# Reshaping an Antibody Surface Against NrdH-Redoxin

The target is NrdH-redoxin from Thermoplasmata, a small redox protein of the thioredoxin family. The binder is an antibody Fv, with one heavy and one light variable domain.

Target, NrdH-redoxin: MLRTDEVLSAKPLGEDGFSTGSSKVVIYTSEGCPWCARTKQYLKSKGVSFKEINVSKNPAAIQDMIRVSGQTGTPVTVIKGQAVVGFDTARLDALLG

Starting binder, heavy (VH) and light (VL) chains: VH: QVQLVESGAEVKKPGSSVKVSCKASGGSSSFGIISWVRQAPGRGLEWMGRFDSFRDTANYAQNFPGRVTITADKSTSTVYMELRSLTSDDTAVYYCARLGWGLGLDVWGQGTMVTVSS VL: AIRMTQSPSTLSASVGDRVTITCRASQTIENYLAWYQQKPGKAPKLLIYDASNLQSGVPSRFSGSGSGTEFTLTISSLQPDDFATYYCQQELYNTPSTFGQGTRLEIK

Predicted structure:
Amino acid sequence: MLRTDEVLSAKPLGEDGFSTGSSKVVIYTSEGCPWCARTKQYLKSKGVSFKEINVSKNPAAIQDMIRVSGQTGTPVTVIKGQAVVGFDTARLDALLG
Amino acid sequence: QVQLVESGAEVKKPGSSVKVSCKASGGSSSFGIISWVRQAPGRGLEWMGRFDSFRDTANYAQNFPGRVTITADKSTSTVYMELRSLTSDDTAVYYCARLGWGLGLDVWGQGTMVTVSS
Amino acid sequence: AIRMTQSPSTLSASVGDRVTITCRASQTIENYLAWYQQKPGKAPKLLIYDASNLQSGVPSRFSGSGSGTEFTLTISSLQPDDFATYYCQQELYNTPSTFGQGTRLEIK
């Protein structure tokens, strides 16, 4: 189980779901989550490629999601090392732009 | 084929509280997002609030300030709606309904009649 | 809260008629609008989601359109089974949801 830190975030470094690469977007989702589906649709409508991590199918990823977002709910979209909680299209646009 | 089954009808005195349960069954996943909607006799639909199991949060209509609490027990797939400080204006059928992936309430409970009388 | 206003409140029509019910939101709700049909003594039934998508099992004579603040439900050729009350509902993210006041569709 990954360790959870309460500290205000330092951006993770790496190639997978915690990466801050300019072209990499990760979304944490749950099975059957309507707002997760809407967030993926929104990213696709913007021509954005993303990696999906379904925490219902991969519970070990929950601790990583908590570490980057400071909370336990889905969806969480990570763009340029910044976590966007929920279906927040204004914040998504600001980070994609 | 998800089904929502609500608890039975209740008769309450003014000033008391009621807690209606909504049990989800028949699905392969969690109960998702459950809304509570009521309807007084001869009146329209009134949204009361929701519980979002993906975020563990509840949201409430402004029409019930401080009177509604929606909670859930994920281990039993049951959502509860408690309405406090009842008056005769709270006499209604209380429905639970699931928010589908298309963002419509696509599965409804059978409704729970709550009657508030002296 | 986002107010949802339906018009008309009551509509009288004959079998075979084309009927249109409108729903207006007090602020933009994009396309996060659903339509429901309710018959006396029964729970509402979802007809349309995302303003224009037909729910599975709903007859194709029902259609929805609109976005932003103005939405319509259309029944292209009214059938006897369609006499009911119709509600719109907005489901904008992270806000309290609201229903319109309803439109009662009666046989003329």

Residues are numbered sequentially along each chain as shown, not by an antibody scheme. Every structure here is a computed model, and every verdict on binding is derived from such models, not from a laboratory measurement.

The site on the target centers on the loop S30, E31, G32, C33 and the start of the helix that follows, P34, W35, A37 and R38. Beside it lie a second loop, Q71 to P75, and the stretch V85, G86, F87. The surface is thus largely nonpolar, with exposed proline and aromatic groups, and R38 adds a positive charge.

In the starting model, heavy F54 (CDR-H2) lies against target S30, G32, C33 and P34, and its backbone hydrogen-bonds with the backbone of T74. Its neighbor heavy R55 rests on G73. Heavy I33 (CDR-H1) meets P34, while heavy L103 (CDR-H3) covers W35 and R38, and the backbone of heavy G102 hydrogen-bonds to R38. On the light chain, Y32 (CDR-L1) touches W35 and F87, D50 (CDR-L2) forms a salt bridge with R38, and Y93 (CDR-L3) contacts W35, G86 and F87 and hydrogen-bonds to the backbone of F87.

Each candidate below is compared with the running best, which at first is the starting design.

## 1. Heavy F54W + heavy L99T + light L92V

If we introduce F54W + L99T on the heavy chain and L92V on the light chain, what we will see is, by prediction, much looser binding. The running best stays as it is.

Before the swaps, heavy F54 fills the space beside S30, G32, C33 and P34. Heavy L99 (CDR-H3) makes only light contact with P34 and W35, and light L92 (CDR-L3) has no lasting contact with the target. Afterward the model cannot place any of the three new side chains reliably, so there are no new contacts to interpret. Tryptophan is bulkier than phenylalanine and may not fit the same space, but threonine also makes position 99 smaller and more polar. With three swaps made together, the loss cannot be pinned on one.

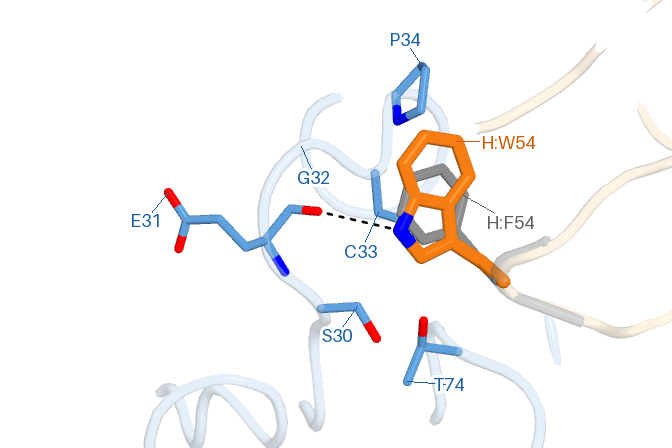
Heavy F54W in close-up, with the old side chain in gray, the new one in orange and target residues S30, E31, G32, C33, P34 and T74 in blue. Throughout, dashed lines are the polar contacts of just the one model drawn; the text follows the consensus of the predictions, so the two can differ.

## 2. Heavy W101D

Heavy W101D, within the binding region of the binder, is predicted to favor binding to the target, and by a large margin. It becomes the new running best.

Position 101 is in CDR-H3. The tryptophan grazes target P34 and R38 without settling on either. The aspartate also makes only light contacts, now with G32, C33, P34 and R38. Elsewhere, the hydrogen bond from the backbone of heavy G102 to R38 disappears, which evidently does not cancel the predicted gain. A likely reason for the improvement is charge: a negative side chain suits the neighborhood of the positive R38 better than a large, nonpolar one that finds little to cover.

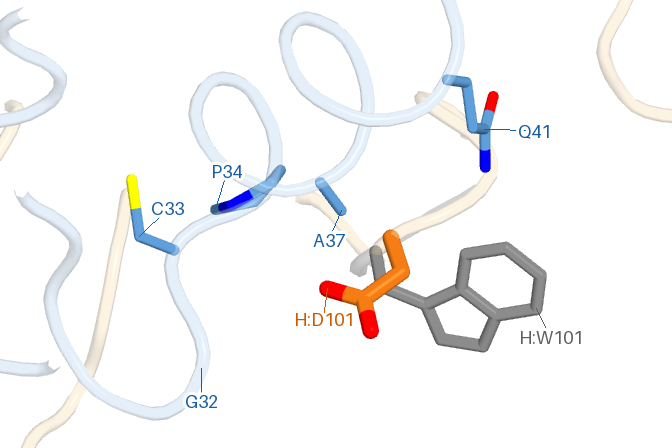
Heavy W101D in close-up, with target residues G32, C33, P34, A37 and Q41.

## 3. Light L92N

What light L92N does to binding is, as far as the prediction can tell, leave it as is. The swap is not carried forward.

Light L92 sits in CDR-L3 and has no steady partner on the target. The asparagine that replaces it makes slight contact with W35 and F87. These touches are probably too weak to matter, and the leucine had no contact to lose. The position looks tolerant of a change from nonpolar to polar.

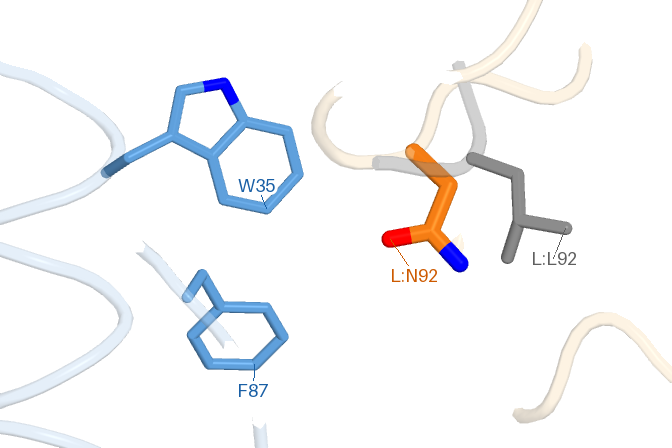
Light L92N in close-up, with target residues W35 and F87.

## 4. Heavy L99M + light E91D + light Y93R

Predicted affinity annotation (heavy L99M + light E91D + light Y93R): a large decline from the running best. None of the three is kept.

Heavy M99 makes fuller contact with P34 and W35 than L99 did, and heavy L103 now also reaches P34. Light D91, in CDR-L3, touches W35 as slightly as E91 did before it. The clearest loss is at light position 93. The tyrosine lies against W35, G86 and F87 and hydrogen-bonds to the backbone of F87, whereas the arginine keeps only F87 from that set and turns to T89, with a hydrogen bond there. Giving up an aromatic side chain on an aromatic patch may well be costly, though this candidate does not isolate Y93R from its companions.

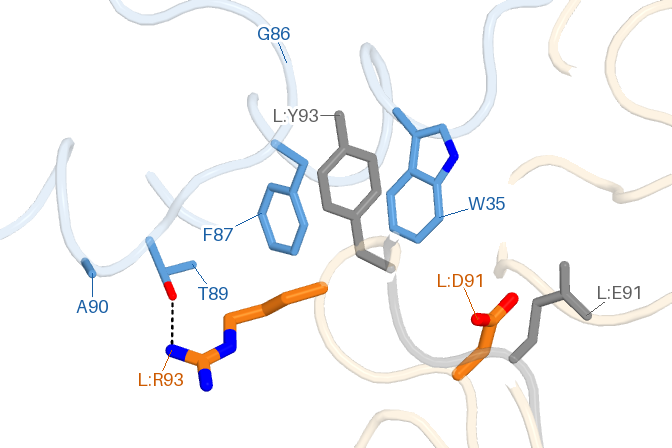
Light Y93R and light E91D in close-up, with target residues W35, G86, F87, T89 and A90.

## 5. Heavy G100V

If we introduce heavy G100V, what we will see is looser binding, according to the models. The running best is unchanged.

Heavy G100 is in CDR-H3, where it comes only marginally close to target P34. Valine does no better, touching the same proline just as lightly. The visible change is nearby: heavy L103 loses its contact with W35. Glycine has no side chain, so the added bulk of valine may disturb the loop and cost L103 part of its footing.

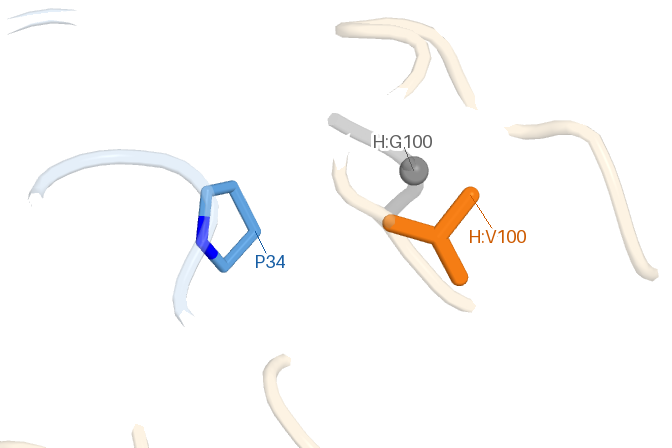
Heavy G100V in close-up, with target residue P34.

## 6. Heavy L103R

Heavy L103R, within the binding region of the binder, is predicted to disfavor binding to the target, and strongly. The leucine stays.

Heavy L103, in CDR-H3, covers W35 and R38 with a nonpolar side chain. The model gives no dependable position for the arginine, so its contacts cannot be described. Charge offers a plausible reason: the swap brings a second positive group toward R38, where like charges repel, and removes a nonpolar one.

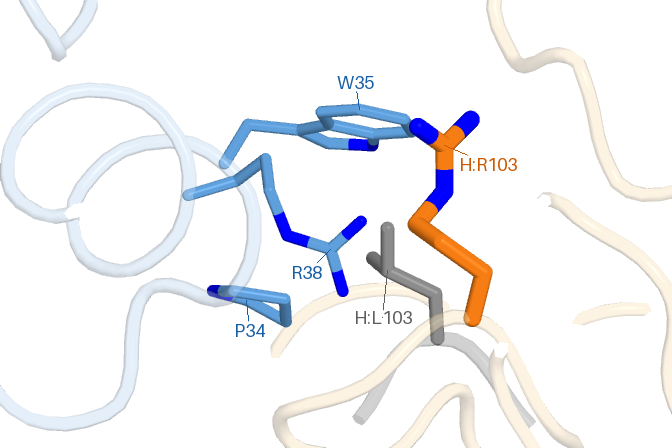
Heavy L103R in close-up, the variant laid onto the earlier design's pose, with target residues P34, W35 and R38.

## 7. Heavy R55S

What heavy R55S does to binding is weaken it, the prediction says. The running best keeps its arginine.

In the running best, heavy R55 (CDR-H2) brushes a wide set of target residues: Q71, G73, T74, P75, V85 and G86. Serine keeps only faint contact with G73 and T74. The backbone of heavy G102 regains its hydrogen bond to R38, but light Y32 loses its contact with F87. Serine is probably too short to cover what the arginine reached.

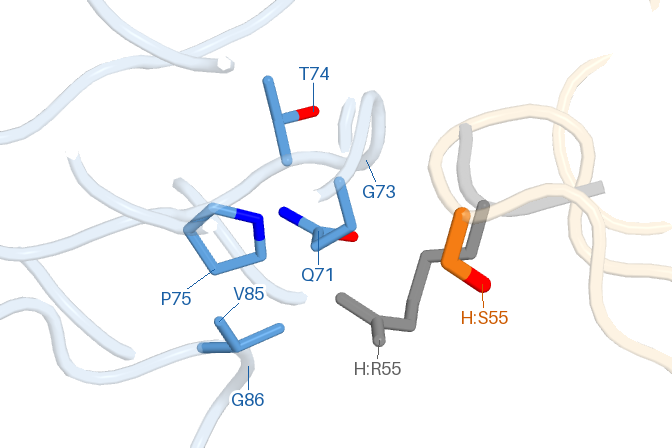
Heavy R55S in close-up, with target residues Q71, G73, T74, P75, V85 and G86.

## 8. Heavy R55M

Predicted affinity annotation (heavy R55M): improvement over the running best. The methionine is carried forward.

This is the same CDR-H2 position with a different replacement. The arginine's many light touches give way to firmer contact with just two target residues, G73 and T74. Methionine is long, like arginine, but uncharged and nonpolar, which likely suits a spot where the arginine has no salt bridge to make. Together with the serine result, this suggests that both length and nonpolar character count here.

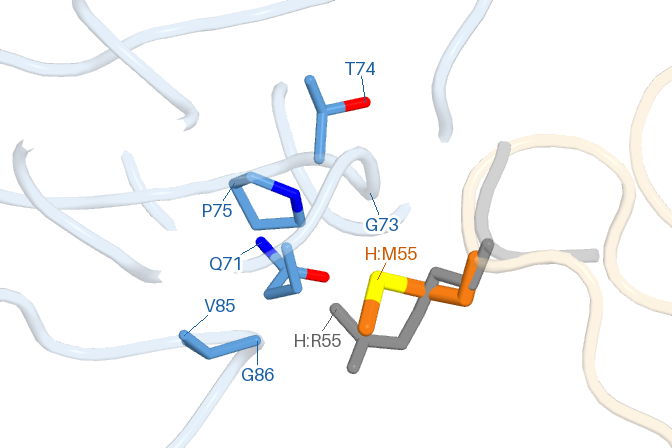
Heavy R55M in close-up, with target residues Q71, G73, T74, P75, V85 and G86.

## 9. Heavy M55N + heavy L103M + light L92F

If we introduce M55N + L103M on the heavy chain and L92F on the light chain, what we will see is much looser binding, as modelled. The running best stands.

Before the swaps, heavy M55 sits against G73 and T74, heavy L103 against W35 and R38, and light L92 grazes W35. Afterward none of the three new side chains has a trustworthy position, so the contacts explain nothing directly. Asparagine is shorter and more polar than methionine, which would fit a loss at position 55, but the other two swaps may contribute just as much.

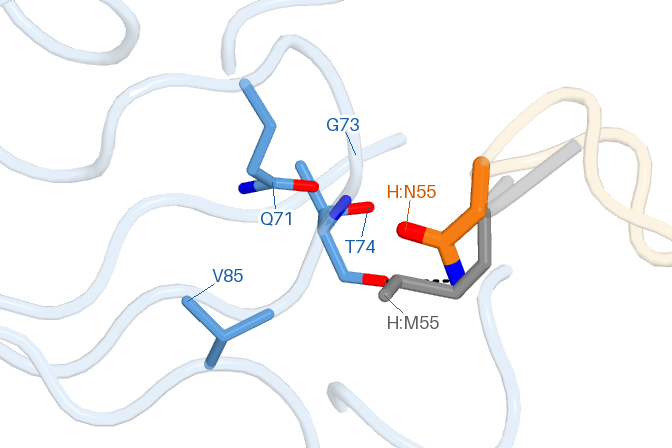
Heavy M55N in close-up, with target residues Q71, G73, T74 and V85.

## 10. Heavy F54N

Heavy F54N, within the binding region of the binder, is predicted to disfavor binding to the target by a wide margin. The phenylalanine remains.

Here position 54 changes alone. Asparagine gains a hydrogen bond to target S30, still touches C33 and keeps the backbone hydrogen bond with T74. Heavy S30 also picks up a hydrogen bond to the backbone of target E31. What goes missing is the contact with G32 and P34. The likely lesson is that new polar bonds do not repay the loss of a large aromatic side chain on this surface.

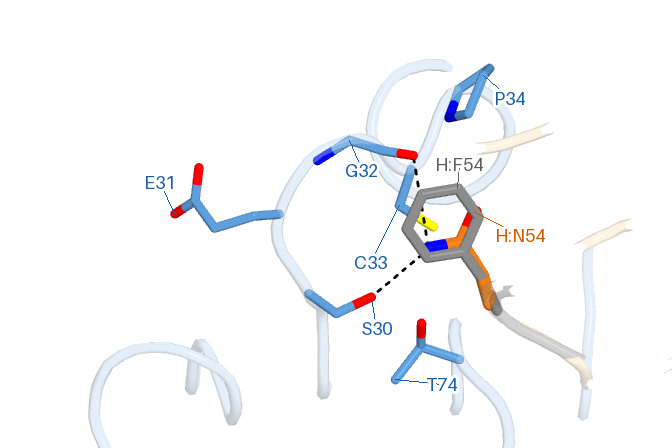
Heavy F54N in close-up, with target residues S30, E31, G32, C33, P34 and T74.

## 11. Heavy I33L + heavy D101G + light D50N

What I33L + D101G on the heavy chain and D50N on the light chain do to binding is weaken it, and the predicted drop is large. All three are set aside.

In the running best, heavy I33 lies on P34, heavy D101 lightly touches G32, C33, P34 and R38, and light D50 holds its salt bridge with R38. The model places none of the replacements with confidence. Two of the swaps remove a negative charge near R38, which may be part of the trouble, but the shares cannot be separated.

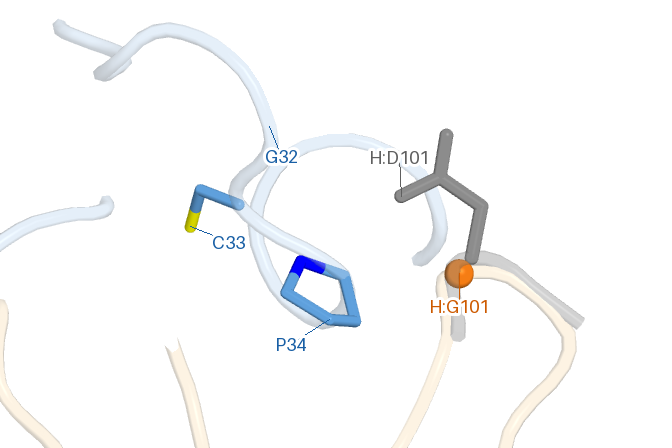
Heavy D101G in close-up, the variant laid onto the earlier design's pose, with target residues G32, C33 and P34.

## 12. Light L92N

Predicted affinity annotation (light L92N): no departure from the running best. The leucine stays for now.

This swap has been seen before, but heavy position 55 is now methionine. The leucine lightly touches W35, and the asparagine lightly touches W35 and F87. One more faint contact appears to carry little weight, in keeping with the earlier result.

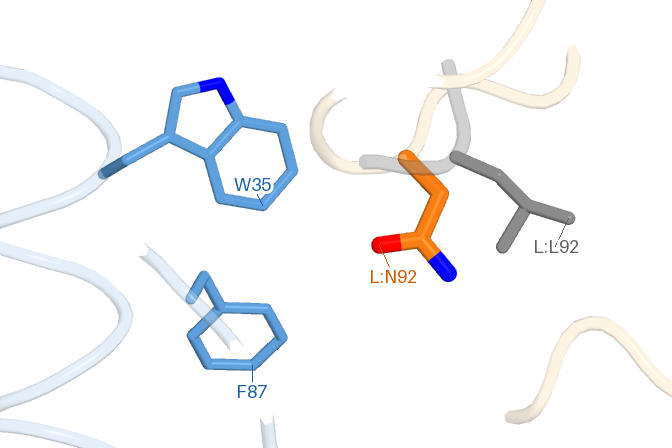
Light L92N in close-up, set in the design that carries heavy M55, with target residues W35 and F87.

## 13. Light D50A

If we introduce light D50A, what we will see is looser binding, in the model's estimate. The aspartate is retained.

Light D50, in CDR-L2, forms a salt bridge with target R38. Alanine has no charge and no steady contact with the target. Light Y32 gains a hydrogen bond to R38, which seems not to make up the difference. The probable reason is simple: the arginine loses its oppositely charged partner.

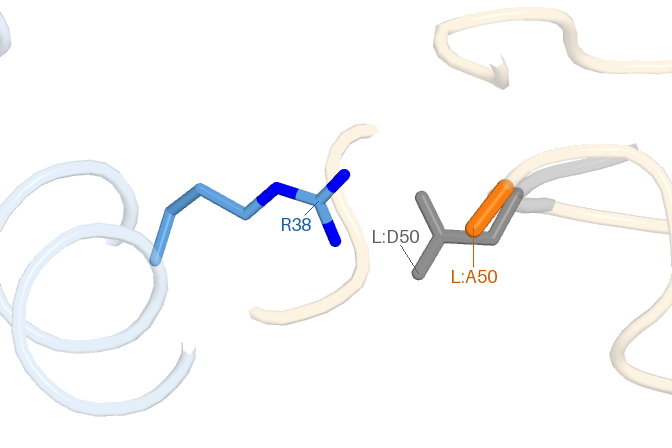
Light D50A in close-up, with target residue R38.

## 14. Light D50E

Light D50E, within the binding region of the binder, is predicted to disfavor binding to the target. The running best does not change.

Glutamate keeps the negative charge, and the salt bridge with R38 is still there in the model. The listed contacts therefore do not explain the decline. Glutamate is longer than aspartate by one carbon, and that extra length may fit less well, but this is only a guess.

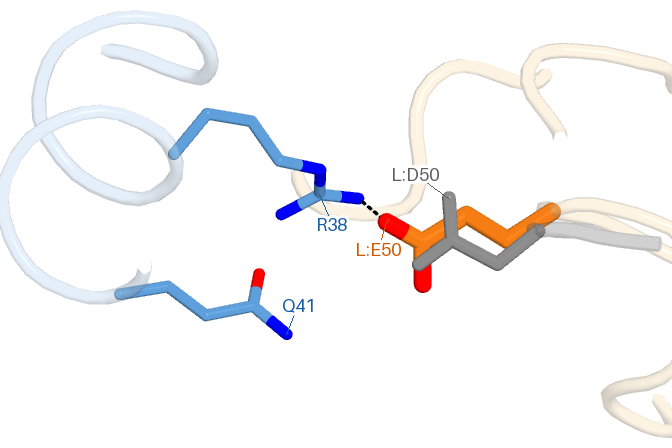
Light D50E in close-up, with target residues R38 and Q41.

## 15. Heavy F31Y + heavy A58T + light L92N

What F31Y + A58T on the heavy chain and L92N on the light chain do to binding is strengthen it, by prediction. All three are carried forward as the new running best.

Heavy position 31 is in CDR-H1 and heavy position 58 in CDR-H2. Neither has a steady contact with the target, before or after. Light N92 again exchanges a light touch on W35 for light touches on W35 and F87. Since L92N alone left this same running best level, the gain probably depends on one or both heavy swaps, or on the combination. The contacts do not show how.

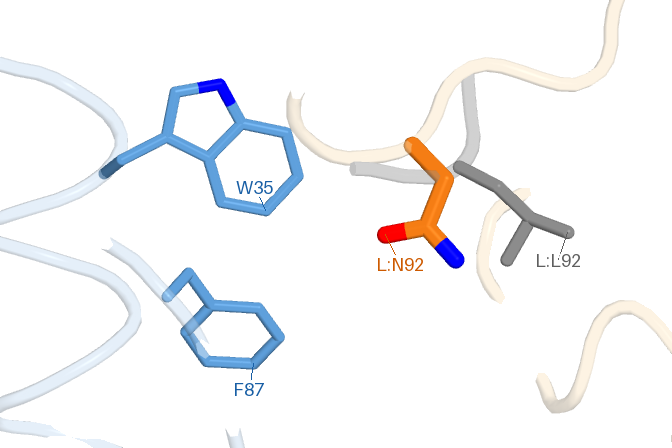
Light L92N in close-up, from the candidate that also carries heavy F31Y and A58T, with target residues W35 and F87.

## 16. Light Y32I

Predicted affinity annotation (light Y32I): no departure from the running best. The tyrosine is kept.

Light Y32, in CDR-L1, rests against F87. Isoleucine leaves F87 and settles on W35 and R38 instead. One nonpolar contact seems to be traded for another of similar worth, which would explain the level result.

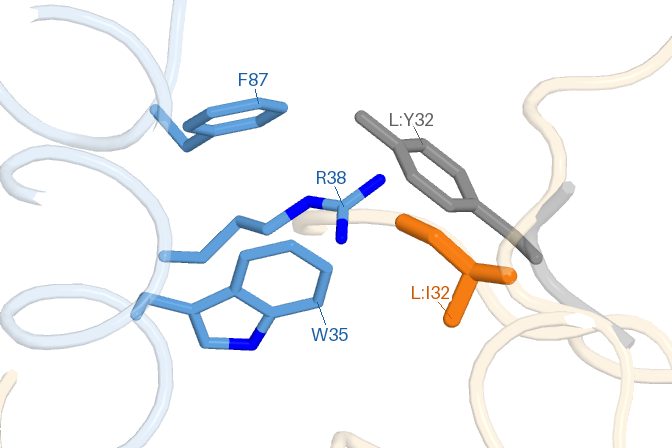
Light Y32I in close-up, with target residues W35, R38 and F87.

## The final design

The overall best is the candidate that added heavy F31Y, heavy A58T and light L92N to the earlier heavy W101D and R55M. It is predicted to bind far better than the starting design.

Final binder, heavy (VH) and light (VL) chains: VH: QVQLVESGAEVKKPGSSVKVSCKASGGSSSYGIISWVRQAPGRGLEWMGRFDSFMDTTNYAQNFPGRVTITADKSTSTVYMELRSLTSDDTAVYYCARLGDGLGLDVWGQGTMVTVSS VL: AIRMTQSPSTLSASVGDRVTITCRASQTIENYLAWYQQKPGKAPKLLIYDASNLQSGVPSRFSGSGSGTEFTLTISSLQPDDFATYYCQQENYNTPSTFGQGTRLEIK

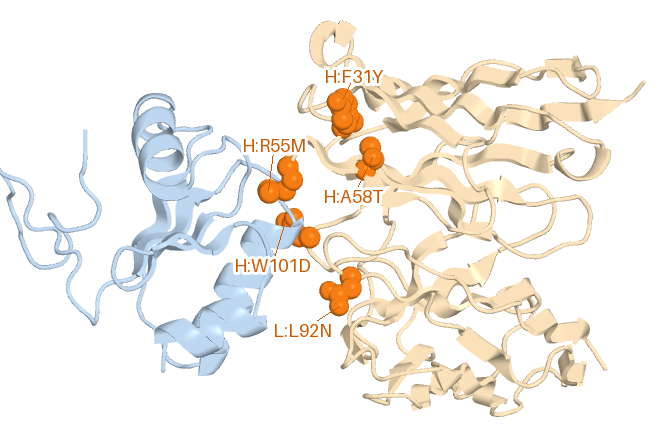
The whole final complex, with the target in pale blue, the binder in pale orange and the side chains that differ from the start as orange spheres.

## What this target wants from a binder

The predictions favor a nonpolar, well-filled contact around P34 and W35. Heavy F54 is the clearest case: asparagine alone costs a great deal there, while tryptophan appeared only in a losing group and is less certain. Heavy L103 should stay nonpolar, with arginine strongly disfavored and methionine untested by itself. Heavy G100 is best left without a side chain, judging by valine. Heavy I33 and L99 both meet P34 in the final model, but their swaps were never isolated.

Heavy position 55, facing G73 and T74, favors a long, nonpolar side chain: methionine beats arginine, and serine falls short.

Near R38 the predictions favor negative charge. Light D50 does better than alanine or glutamate, so both charge and length seem to matter. Heavy D101 far outperforms tryptophan. Adding positive charge close to R38 looks unwise.

On the light chain, Y93 appears worth keeping for its contacts with W35, G86 and F87, though arginine there was tested only in company. Position 32 accepts tyrosine or isoleucine, and position 92 accepts leucine or asparagine. Finally, heavy Y31 and T58 belong to a favorable group without touching the target, so positions away from the contact surface may still merit a trial.